How does a nanobody grip a surface made mostly of loops? This site on a thioredoxin domain-containing protein from Ignicoccus offers a tryptophan, several other oily side chains and stretches of polar backbone. A binder has to cover the oily parts while replacing the hydrogen bonds that any buried backbone would otherwise make with water.

The target sequence: MITSYEEFEEKIKEGVSVVVFTAEWVPASKRLVEKLVEYLENFKVKVIEVDVAMAPRVMSEERVFIIPTVKVYLNGKVVITQEDTTGNVAVDAEHLRRALKEVMKRKGVPLR

The starting nanobody (VHH): QVQLVESGGGLVQPGGSLRLSCAASRSSIRFSIVGWYRQAPGKERESVASHYVDGSIKYADSVKGRFTISRDNAKNTVYLQMNSLKPEDTAVYYCTTYDEVTKLYSWGQGTQVTVSS

In silico complex, binder last:
């Protein structure tokens, strides 16, 4: 469980990190983490959960005010921000997966 | 953007009671999930109670049977009734809201509760 900004920075520093910003009072945000782990299982990516109550400094530094938010980092730099989830976690995860493939293809970053 | 102000904290003996209030302004909480979190010195912030729009309520195991969350949508206010208080309940208590339409969340600035003999 991430609790500090320093821990967060180390986890996203290298490679492709798919970060889901969650809250206990938004159950769909927690289910989205599980769905993304499933949908991205065969990709060379890290799926990371950041809970708003556990890591408030991360939320403020990354300017996250909407739950759920998904941010994808490439070597520590944000390249995708998704704030418009529908609440249907299968649809939301598939949308993120497609965006991930398109952006990484354009950047020449292999996902396998 | 909803603005939240907590009150009702203070010093109380073990076994005592306190009632916390959280006054919301600038936006209605009628269609928001509301809740209480707490943070003791040197510890992580933890959920205490949540009150959903559909009326369902969840409590942390450590407070079940002792704490009661309620809301008054007409007064735009959230409450936490805390009974049978223990020293381990000592913390800053934060009110929180989540607007299910805009998906925005907010925190209050907190109110201190100290349980000590």
């Amino acid at each position: 469980m991430i609790t500090s900004y320093e821990e967060f920075e180390e986890k996203i520093k290298e490679g492709v990190s798919v970060v889901v910003f969650t809250a206990e009072w938004v159950p769909a945000s927690k289910r989205l983490v599980e769905k993304l782990v499933e949908y991205l299982e065969n990709f060379k990516v890290k799926v990371i959960e950041v809970d708003v109550a556990m890591a408030p400094r991360v939320m403020s530094e990354e300017r996250v005010f909407i739950i759920p938010t998904v941010k994808v980092y490439l070597n520590g730099k944000v390249v995708i921000t998704q704030e418009d989830t529908t609440g249907n976690v299968a649809v939301d995860a598939e949308h993120l997966r497609r965006a991930l493939k398109e952006v990484m293809k354009r950047k020449g970053v292999p996902l396998r | 953007q909803v603005q939240l102000v907590e009150s009702g904290g203070g010093l109380v003996q073990p076994g005592g009671s306190l009632r916390l209030s959280c006054a919301a302004s600038r936006s209605s909480i009628r269609f928001s999930i509301v809740g209480w979190y707490r943070q003791a010195p040197g510890k992580e912030r933890e959920s205490v109670a949540s009150h959903y729009v559909d009326g369902s309520i969840k409590y942390a195991d450590s407070v079940k049977g002792r704490f009661t969350i309620s809301r008054d949508n007409a007064k735009n206010t959230v409450y936490l009734q805390m009974n049978s208080l223990k020293p381990e309940d000592t913390a800053v208590y934060y009110c929180t809201t989540y607007d299910e339409v805009t998906k925005l969340y907010s925190w209050g600035q907190g109110t201190q509760v100290t349980v000590s003999s």

The structures and binding effects here come from a prediction model, so treat them as plausible guesses and not as measurements. Residues are numbered sequentially along each chain, without an antibody numbering scheme.

At the start, the nanobody meets the target with its framework and its third binding loop, CDR3. In each round, a script mutates the working design, meaning the best nanobody so far.

## Round 1: Ser28 and Leu104

What happens when Ser28 to Thr is paired with Leu104 to Ile? Ser28, in CDR1, has no lasting contact with the target, while Leu104, in CDR3, rests against the target's Phe65 and Ile66.

Predicted binding is greatly improved, and both mutations enter the working design. Ile104 only grazes those two residues, and Thr28 still makes no steady contact. Elsewhere, the binder's Ser50 reaches target Trp25, its Lys103 hydrogen-bonds to the backbone of target Thr85, and its Tyr105 meets target Ala23, while contacts with target Met54 and Val64 disappear. The interface may have settled into a better fit, though neither mutation can be credited alone.

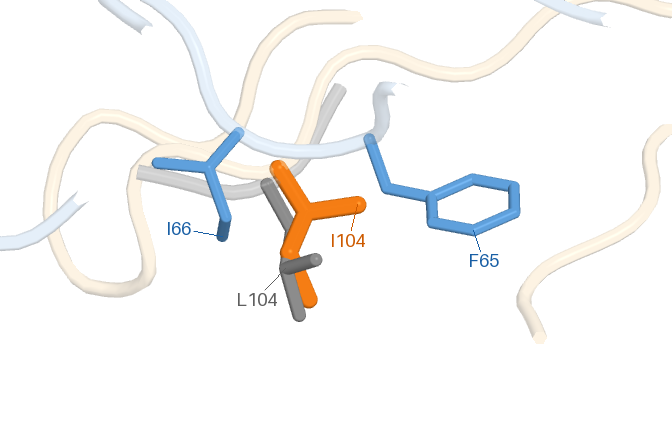
Leu104 to Ile beside target Phe65 and Ile66, with the old side chain in gray, the new one in orange and target residues in blue. Each close-up shows one of several predicted models, with close polar atoms joined by dashes; the text follows the consensus of the predictions, so the two can differ.

## Round 2: Tyr105

What does Tyr105 to Leu do? This CDR3 ring sits among the target's Ala23, Trp25, Val52, Met59 and Ile67, and its backbone hydrogen-bonds to that of target Phe65.

The mutation is predicted to destabilize the complex severely and is dropped. The model cannot place the variant reliably, but a smaller, branched side chain plausibly fills this hydrophobic patch less well than a flat ring.

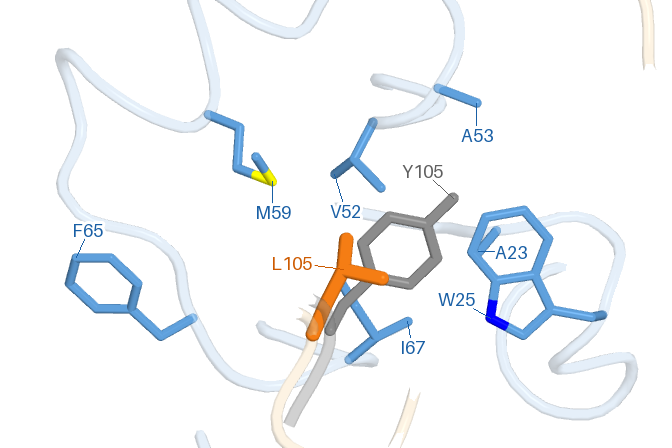
Tyr105 to Leu among target residues including Trp25, Val52, Met59 and Ile67.

## Round 3: Lys103

Does Lys103 to Arg matter, given that both are positively charged? This CDR3 lysine pairs backbone to backbone with target Ile67 and also hydrogen-bonds to the backbone of target Thr85.

Predicted binding is improved, and Arg103 is carried forward. It keeps the Ile67 pairing, lies against target Ile66 and Thr85, and hydrogen-bonds to the backbones of target Pro68 and Glu83. Arginine's broad tip carries several hydrogen-bond donors, which may help it reach backbone oxygens in this version of the loop.

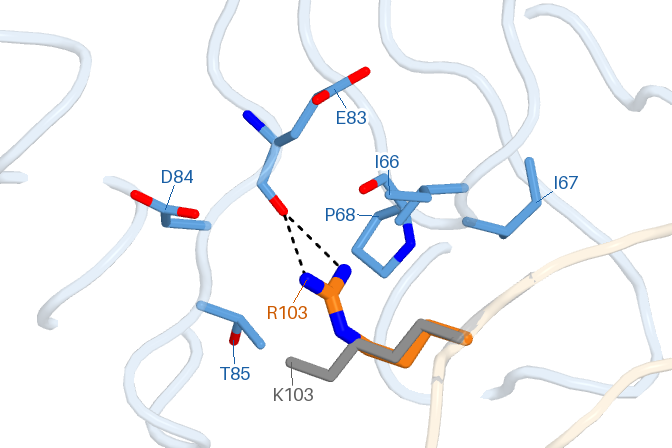
Lys103 to Arg near target Ile66, Ile67, Pro68, Glu83 and Thr85.

## Round 4: Tyr98 and Arg103

How does CDR3 respond to Tyr98 to Trp together with Arg103 to Gln? Tyr98 touches target Trp25 and Val26 and hydrogen-bonds to the backbone of target Ile67, while Arg103 holds the contacts just described.

Predicted binding is sharply reduced, so the working design stands. There is no trustworthy structure to inspect. Tryptophan is bulkier and lacks tyrosine's hydroxyl, and glutamine is shorter than arginine and uncharged, so either could be responsible.

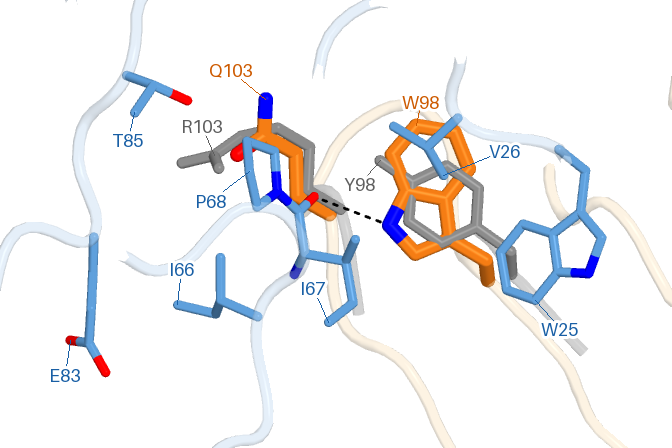
Tyr98 to Trp and Arg103 to Gln, with target residues including Trp25, Val26, Ile67 and Glu83.

## Round 5: Gly35 and Tyr105

What comes of combining Gly35 to Ser with Tyr105 to Phe? Gly35, in CDR1, just brushes target Trp25, and Tyr105 occupies the hydrophobic patch.

The pair is predicted to destabilize the complex greatly and is discarded. Phe105 keeps the tyrosine's contacts except target Ala23. Ser35 still only brushes Trp25, but the binder's Ser50, Tyr52 and Thr96 all lose that tryptophan. Glycine, having no side chain, may leave room that the target's ring needs.

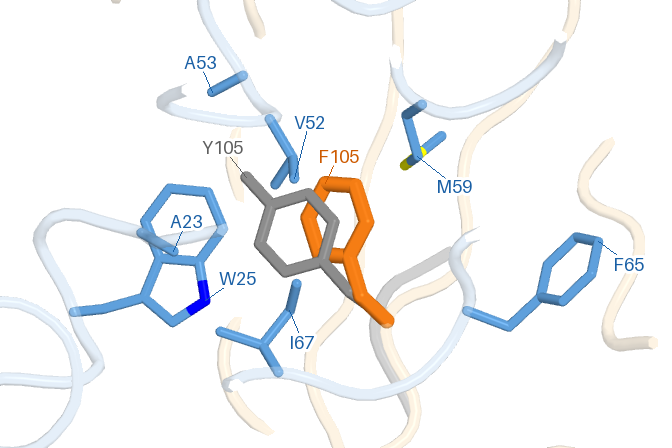
Tyr105 to Phe among target residues including Ala23, Trp25, Val52 and Met59.

## Round 6: Gly35 and Tyr52

What about Gly35 to Pro with Tyr52 to Arg? Both positions border target Trp25, the glycine lightly and the CDR2 tyrosine in firm contact.

Predicted binding is greatly reduced, and neither mutation is kept. No dependable arrangement of the complex emerges. Proline could crowd the tryptophan or distort the binder's backbone, and arginine takes away an aromatic neighbor.

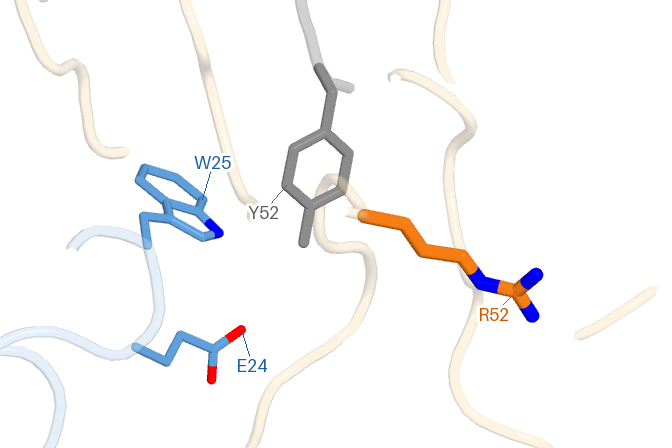
Tyr52 to Arg, laid onto the earlier design's pose, beside target Glu24 and Trp25.

## Round 7: Thr96 and Thr97

What is the effect of Thr96 to Ile and Thr97 to Phe, at the base of CDR3? Thr96 sits against target Trp25, while Thr97 hardly reaches it.

Predicted binding is reduced, so both threonines stay. Ile96 still touches the tryptophan, but Phe97 finds no steady partner on the target. The binder's Ser50 loses Trp25 and its Tyr105 loses target Ala23, suggesting that the extra bulk disturbs the fit nearby.

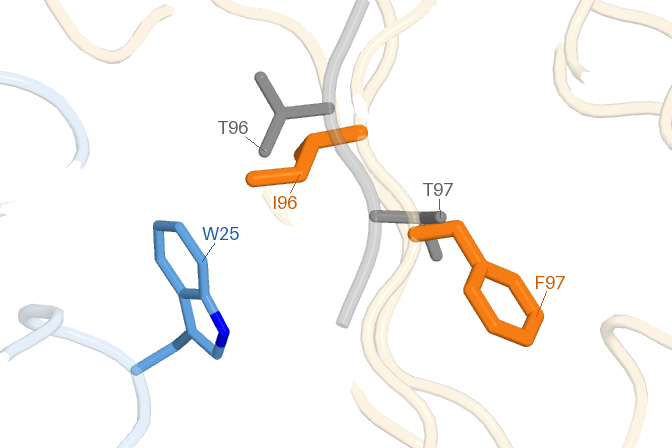
Thr96 to Ile and Thr97 to Phe near target Trp25.

## Round 8: Gly35 and Thr97

And if Thr97 to Phe comes with Gly35 to Thr? Both original residues make only glancing contact with target Trp25.

This combination is predicted to destabilize the complex strongly and is set aside. Neither new residue holds a target contact, and the binder's Ser50, Tyr52 and Thr96 lose Trp25, although its Tyr98 gains contact with target Ile67. The same losses accompany Ser35 in round 5, which points toward a side chain at position 35 displacing the tryptophan, though no variant tests that alone.

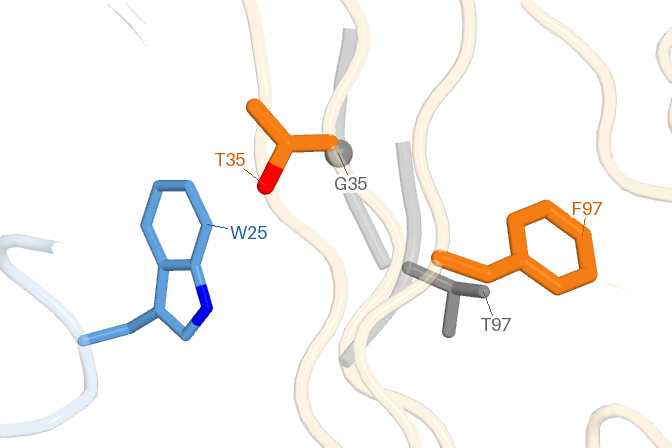
Gly35 to Thr and Thr97 to Phe near target Trp25.

## Round 9: Ile104 and Tyr105

How do Ile104 to Arg and Tyr105 to Ile fare together? Ile104 skims target Phe65 and Ile66, and Tyr105 spans the hydrophobic patch.

They reduce predicted binding and are not retained. Arg104 skims the same residues as before. Ile105 keeps the backbone bond but misses target Ala23 and Val52, while the binder's Trp107 picks up target Met59. The missing ring is the likelier cause.

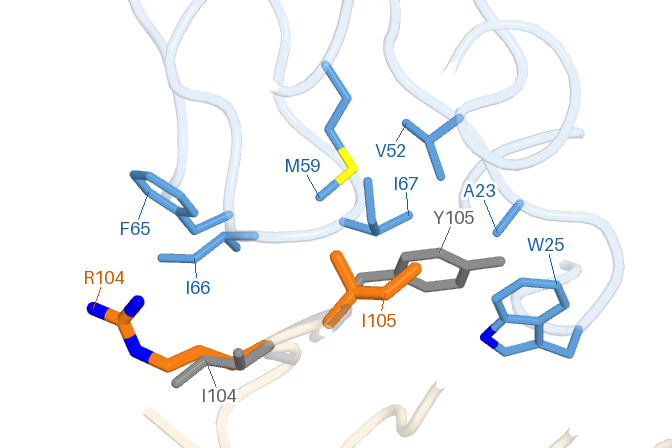
Ile104 to Arg and Tyr105 to Ile, with target residues including Val52, Met59, Phe65 and Ile66.

## Round 10: Tyr105 again

How does Tyr105 to Leu behave now that Arg103 is present? The tyrosine still touches target Ala23, Trp25, Val52, Met59 and Ile67.

Once more, predicted binding is greatly reduced, and leucine is rejected. This time the structure is interpretable: Leu105 keeps the backbone bond to target Phe65 but loses Ala23 and Trp25. Being hydrophobic appears insufficient without the shape to cover the whole patch.

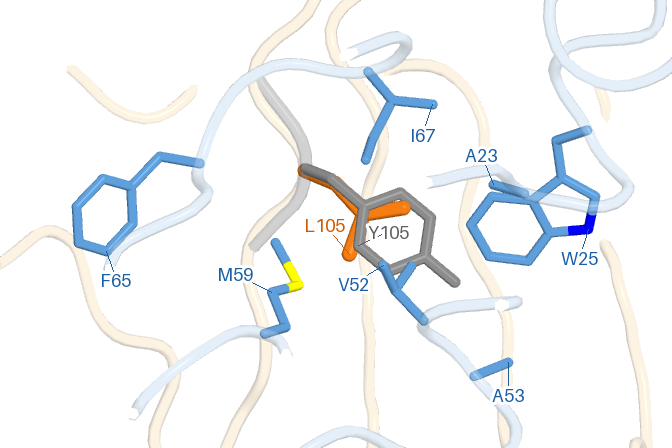
Tyr105 to Leu among target residues including Ala23, Trp25, Val52 and Phe65.

## Round 11: Asp99 and Tyr105

What follows from Asp99 to Asn alongside Tyr105 to Phe? Asp99, in CDR3, has no stable contact with the target, while Tyr105 covers its usual patch.

The pair is predicted to stabilize the complex, and both join the working design. Phe105 reproduces the tyrosine's contacts, so the hydroxyl seems dispensable, which casts more suspicion on Ser35 in round 5. Asn99 makes no steady target contact. The contacts do not explain the gain or show which mutation supplies it.

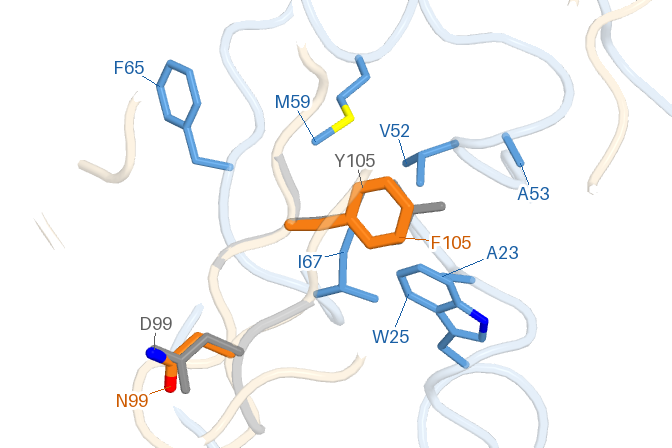
Asp99 to Asn and Tyr105 to Phe, with target residues including Ala23, Trp25, Met59 and Ile67.

## Round 12: Tyr98 and Arg103 again

What do Tyr98 to His and Arg103 to Tyr do together? Tyr98 lies against target Trp25 and Val26, and Arg103 against target Ile66 and Thr85. Both hydrogen-bond to the target's backbone at Ile67, and the arginine also does so at Glu83.

A large reduction in predicted binding rules the pair out, and the binder's placement becomes uncertain. Histidine may be too short to make tyrosine's hydrogen bond, or a rigid ring at 103 may fit poorly where a flexible, charged chain lies.

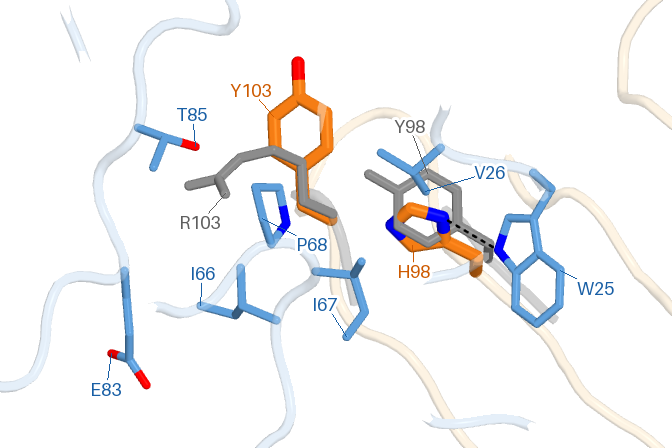
Tyr98 to His and Arg103 to Tyr, with target residues including Trp25, Val26, Ile67 and Thr85.

## Round 13: Thr102

Does Thr102 to Val make a difference? This CDR3 threonine only grazes target Ile66.

Predicted binding is essentially unchanged, and threonine stays. Valine grazes the same residue, and the binder's Trp107 gains contact with target Pro56. Swapping a hydroxyl for a methyl probably matters little at the edge of the interface.

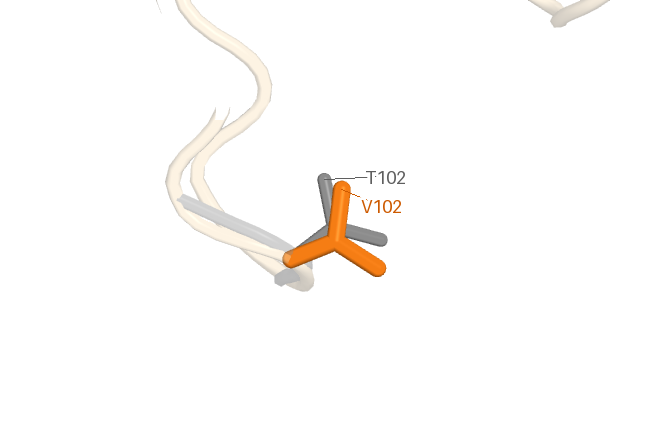
Thr102 to Val, with no target residue close enough to be drawn.

## Round 14: Arg103

What happens when Arg103 to Lys restores the starting residue? The arginine touches target Ile66 and Thr85 and bonds to the backbones of target Ile67 and Glu83.

The reversal leaves predicted binding about unchanged, and the working design keeps arginine. Lysine retains only the Ile67 backbone pairing, while the binder's Glu44 regains target Met54. Arginine's advantage in round 3 therefore seems to depend on the surrounding sequence, and its extra contacts do not guarantee a benefit.

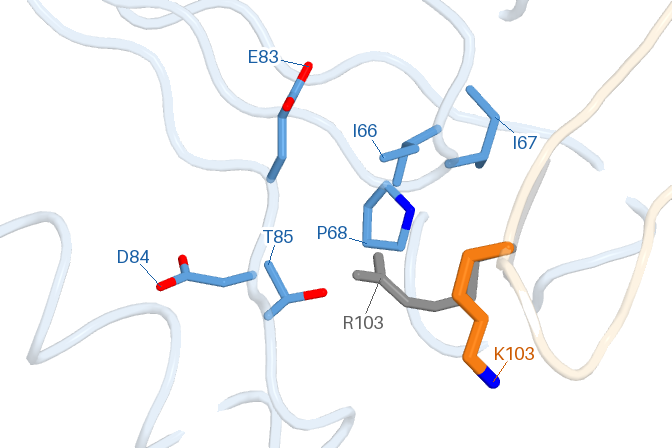
Arg103 to Lys near target Ile66, Ile67, Glu83 and Thr85.

## Round 15: Ile33 and Phe105

Where do Ile33 to Val and Phe105 to Ile lead? Ile33, in CDR1, leans on target Trp25, and Phe105 fills the hydrophobic patch.

They are predicted to destabilize the complex and are dropped. Val33 still touches Trp25. As in round 9, Ile105 loses target Ala23 and Val52 while the binder's Trp107 gains target Met59, again suggesting that the patch prefers a ring.

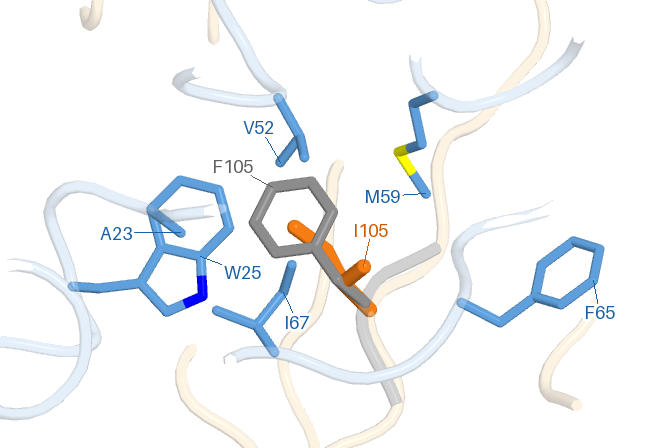
Phe105 to Ile among target residues including Ala23, Trp25, Val52 and Met59.

## Round 16: Tyr52

What does Tyr52 to Phe change? This CDR2 tyrosine rests against target Trp25.

Predicted binding is about the same, so tyrosine remains. Phe52 keeps the contact, which suggests that the ring provides it with little help from the hydroxyl.

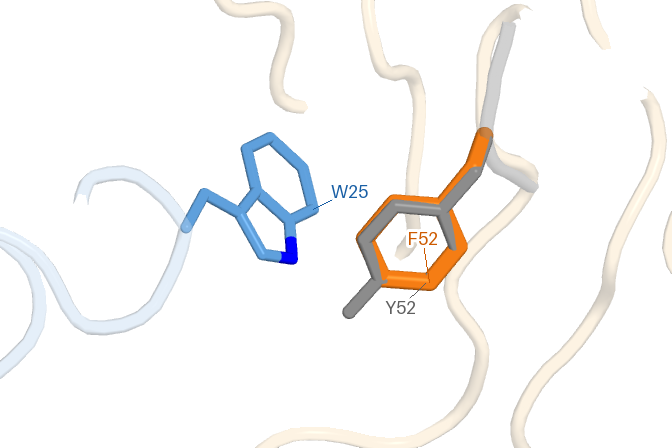
Tyr52 to Phe beside target Trp25.

## What this target wants

The best design overall is the working design from round 11: QVQLVESGGGLVQPGGSLRLSCAASRSTIRFSIVGWYRQAPGKERESVASHYVDGSIKYADSVKGRFTISRDNAKNTVYLQMNSLKPEDTAVYYCTTYNEVTRIFSWGQGTQVTVSS

It carries Ser28 to Thr, Asp99 to Asn, Lys103 to Arg, Leu104 to Ile and Tyr105 to Phe. Its predicted binding is greatly improved over the start, and its interface is modelled with confidence.

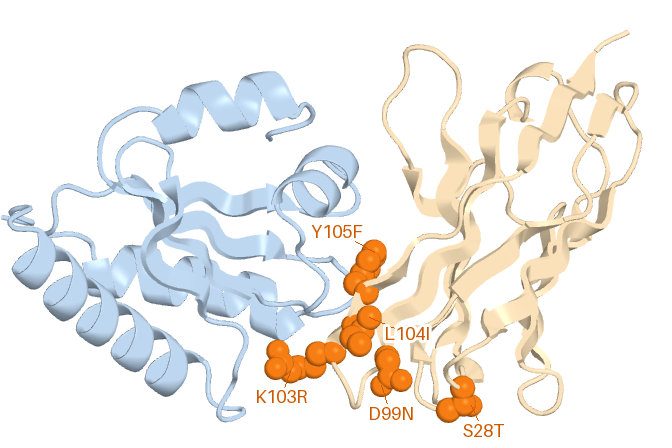
The whole final complex, with the target in pale blue, the binder in pale orange and side chains that differ from the start as orange spheres.

The predictions favor a binder that surrounds the target's Trp25, here with Ile33, Tyr37, Ser50, Tyr52, Thr96, Tyr98 and Phe105, with Ser50 adding a hydrogen bond. They favor glycine at binder position 35, apparently to leave room, and accept either tyrosine or phenylalanine at 52. Binder position 105 is best served by an aromatic ring that spans the hydrophobic patch.

Along the target's backbone, the favored designs keep hydrogen bonds from binder position 105 to Phe65, and from binder positions 98 and 103 to Ile67. Tyrosine at 98 and a long, positive side chain at 103, arginine or lysine, are the supported choices, although Tyr98 is only ever replaced together with Arg103.

The predictions argue against leucine or isoleucine at 105, a side chain at 35, added bulk at 96 and 97 together, and replacing both 98 and 103. Among these, only leucine at 105 is tested alone, so it is the firmest warning.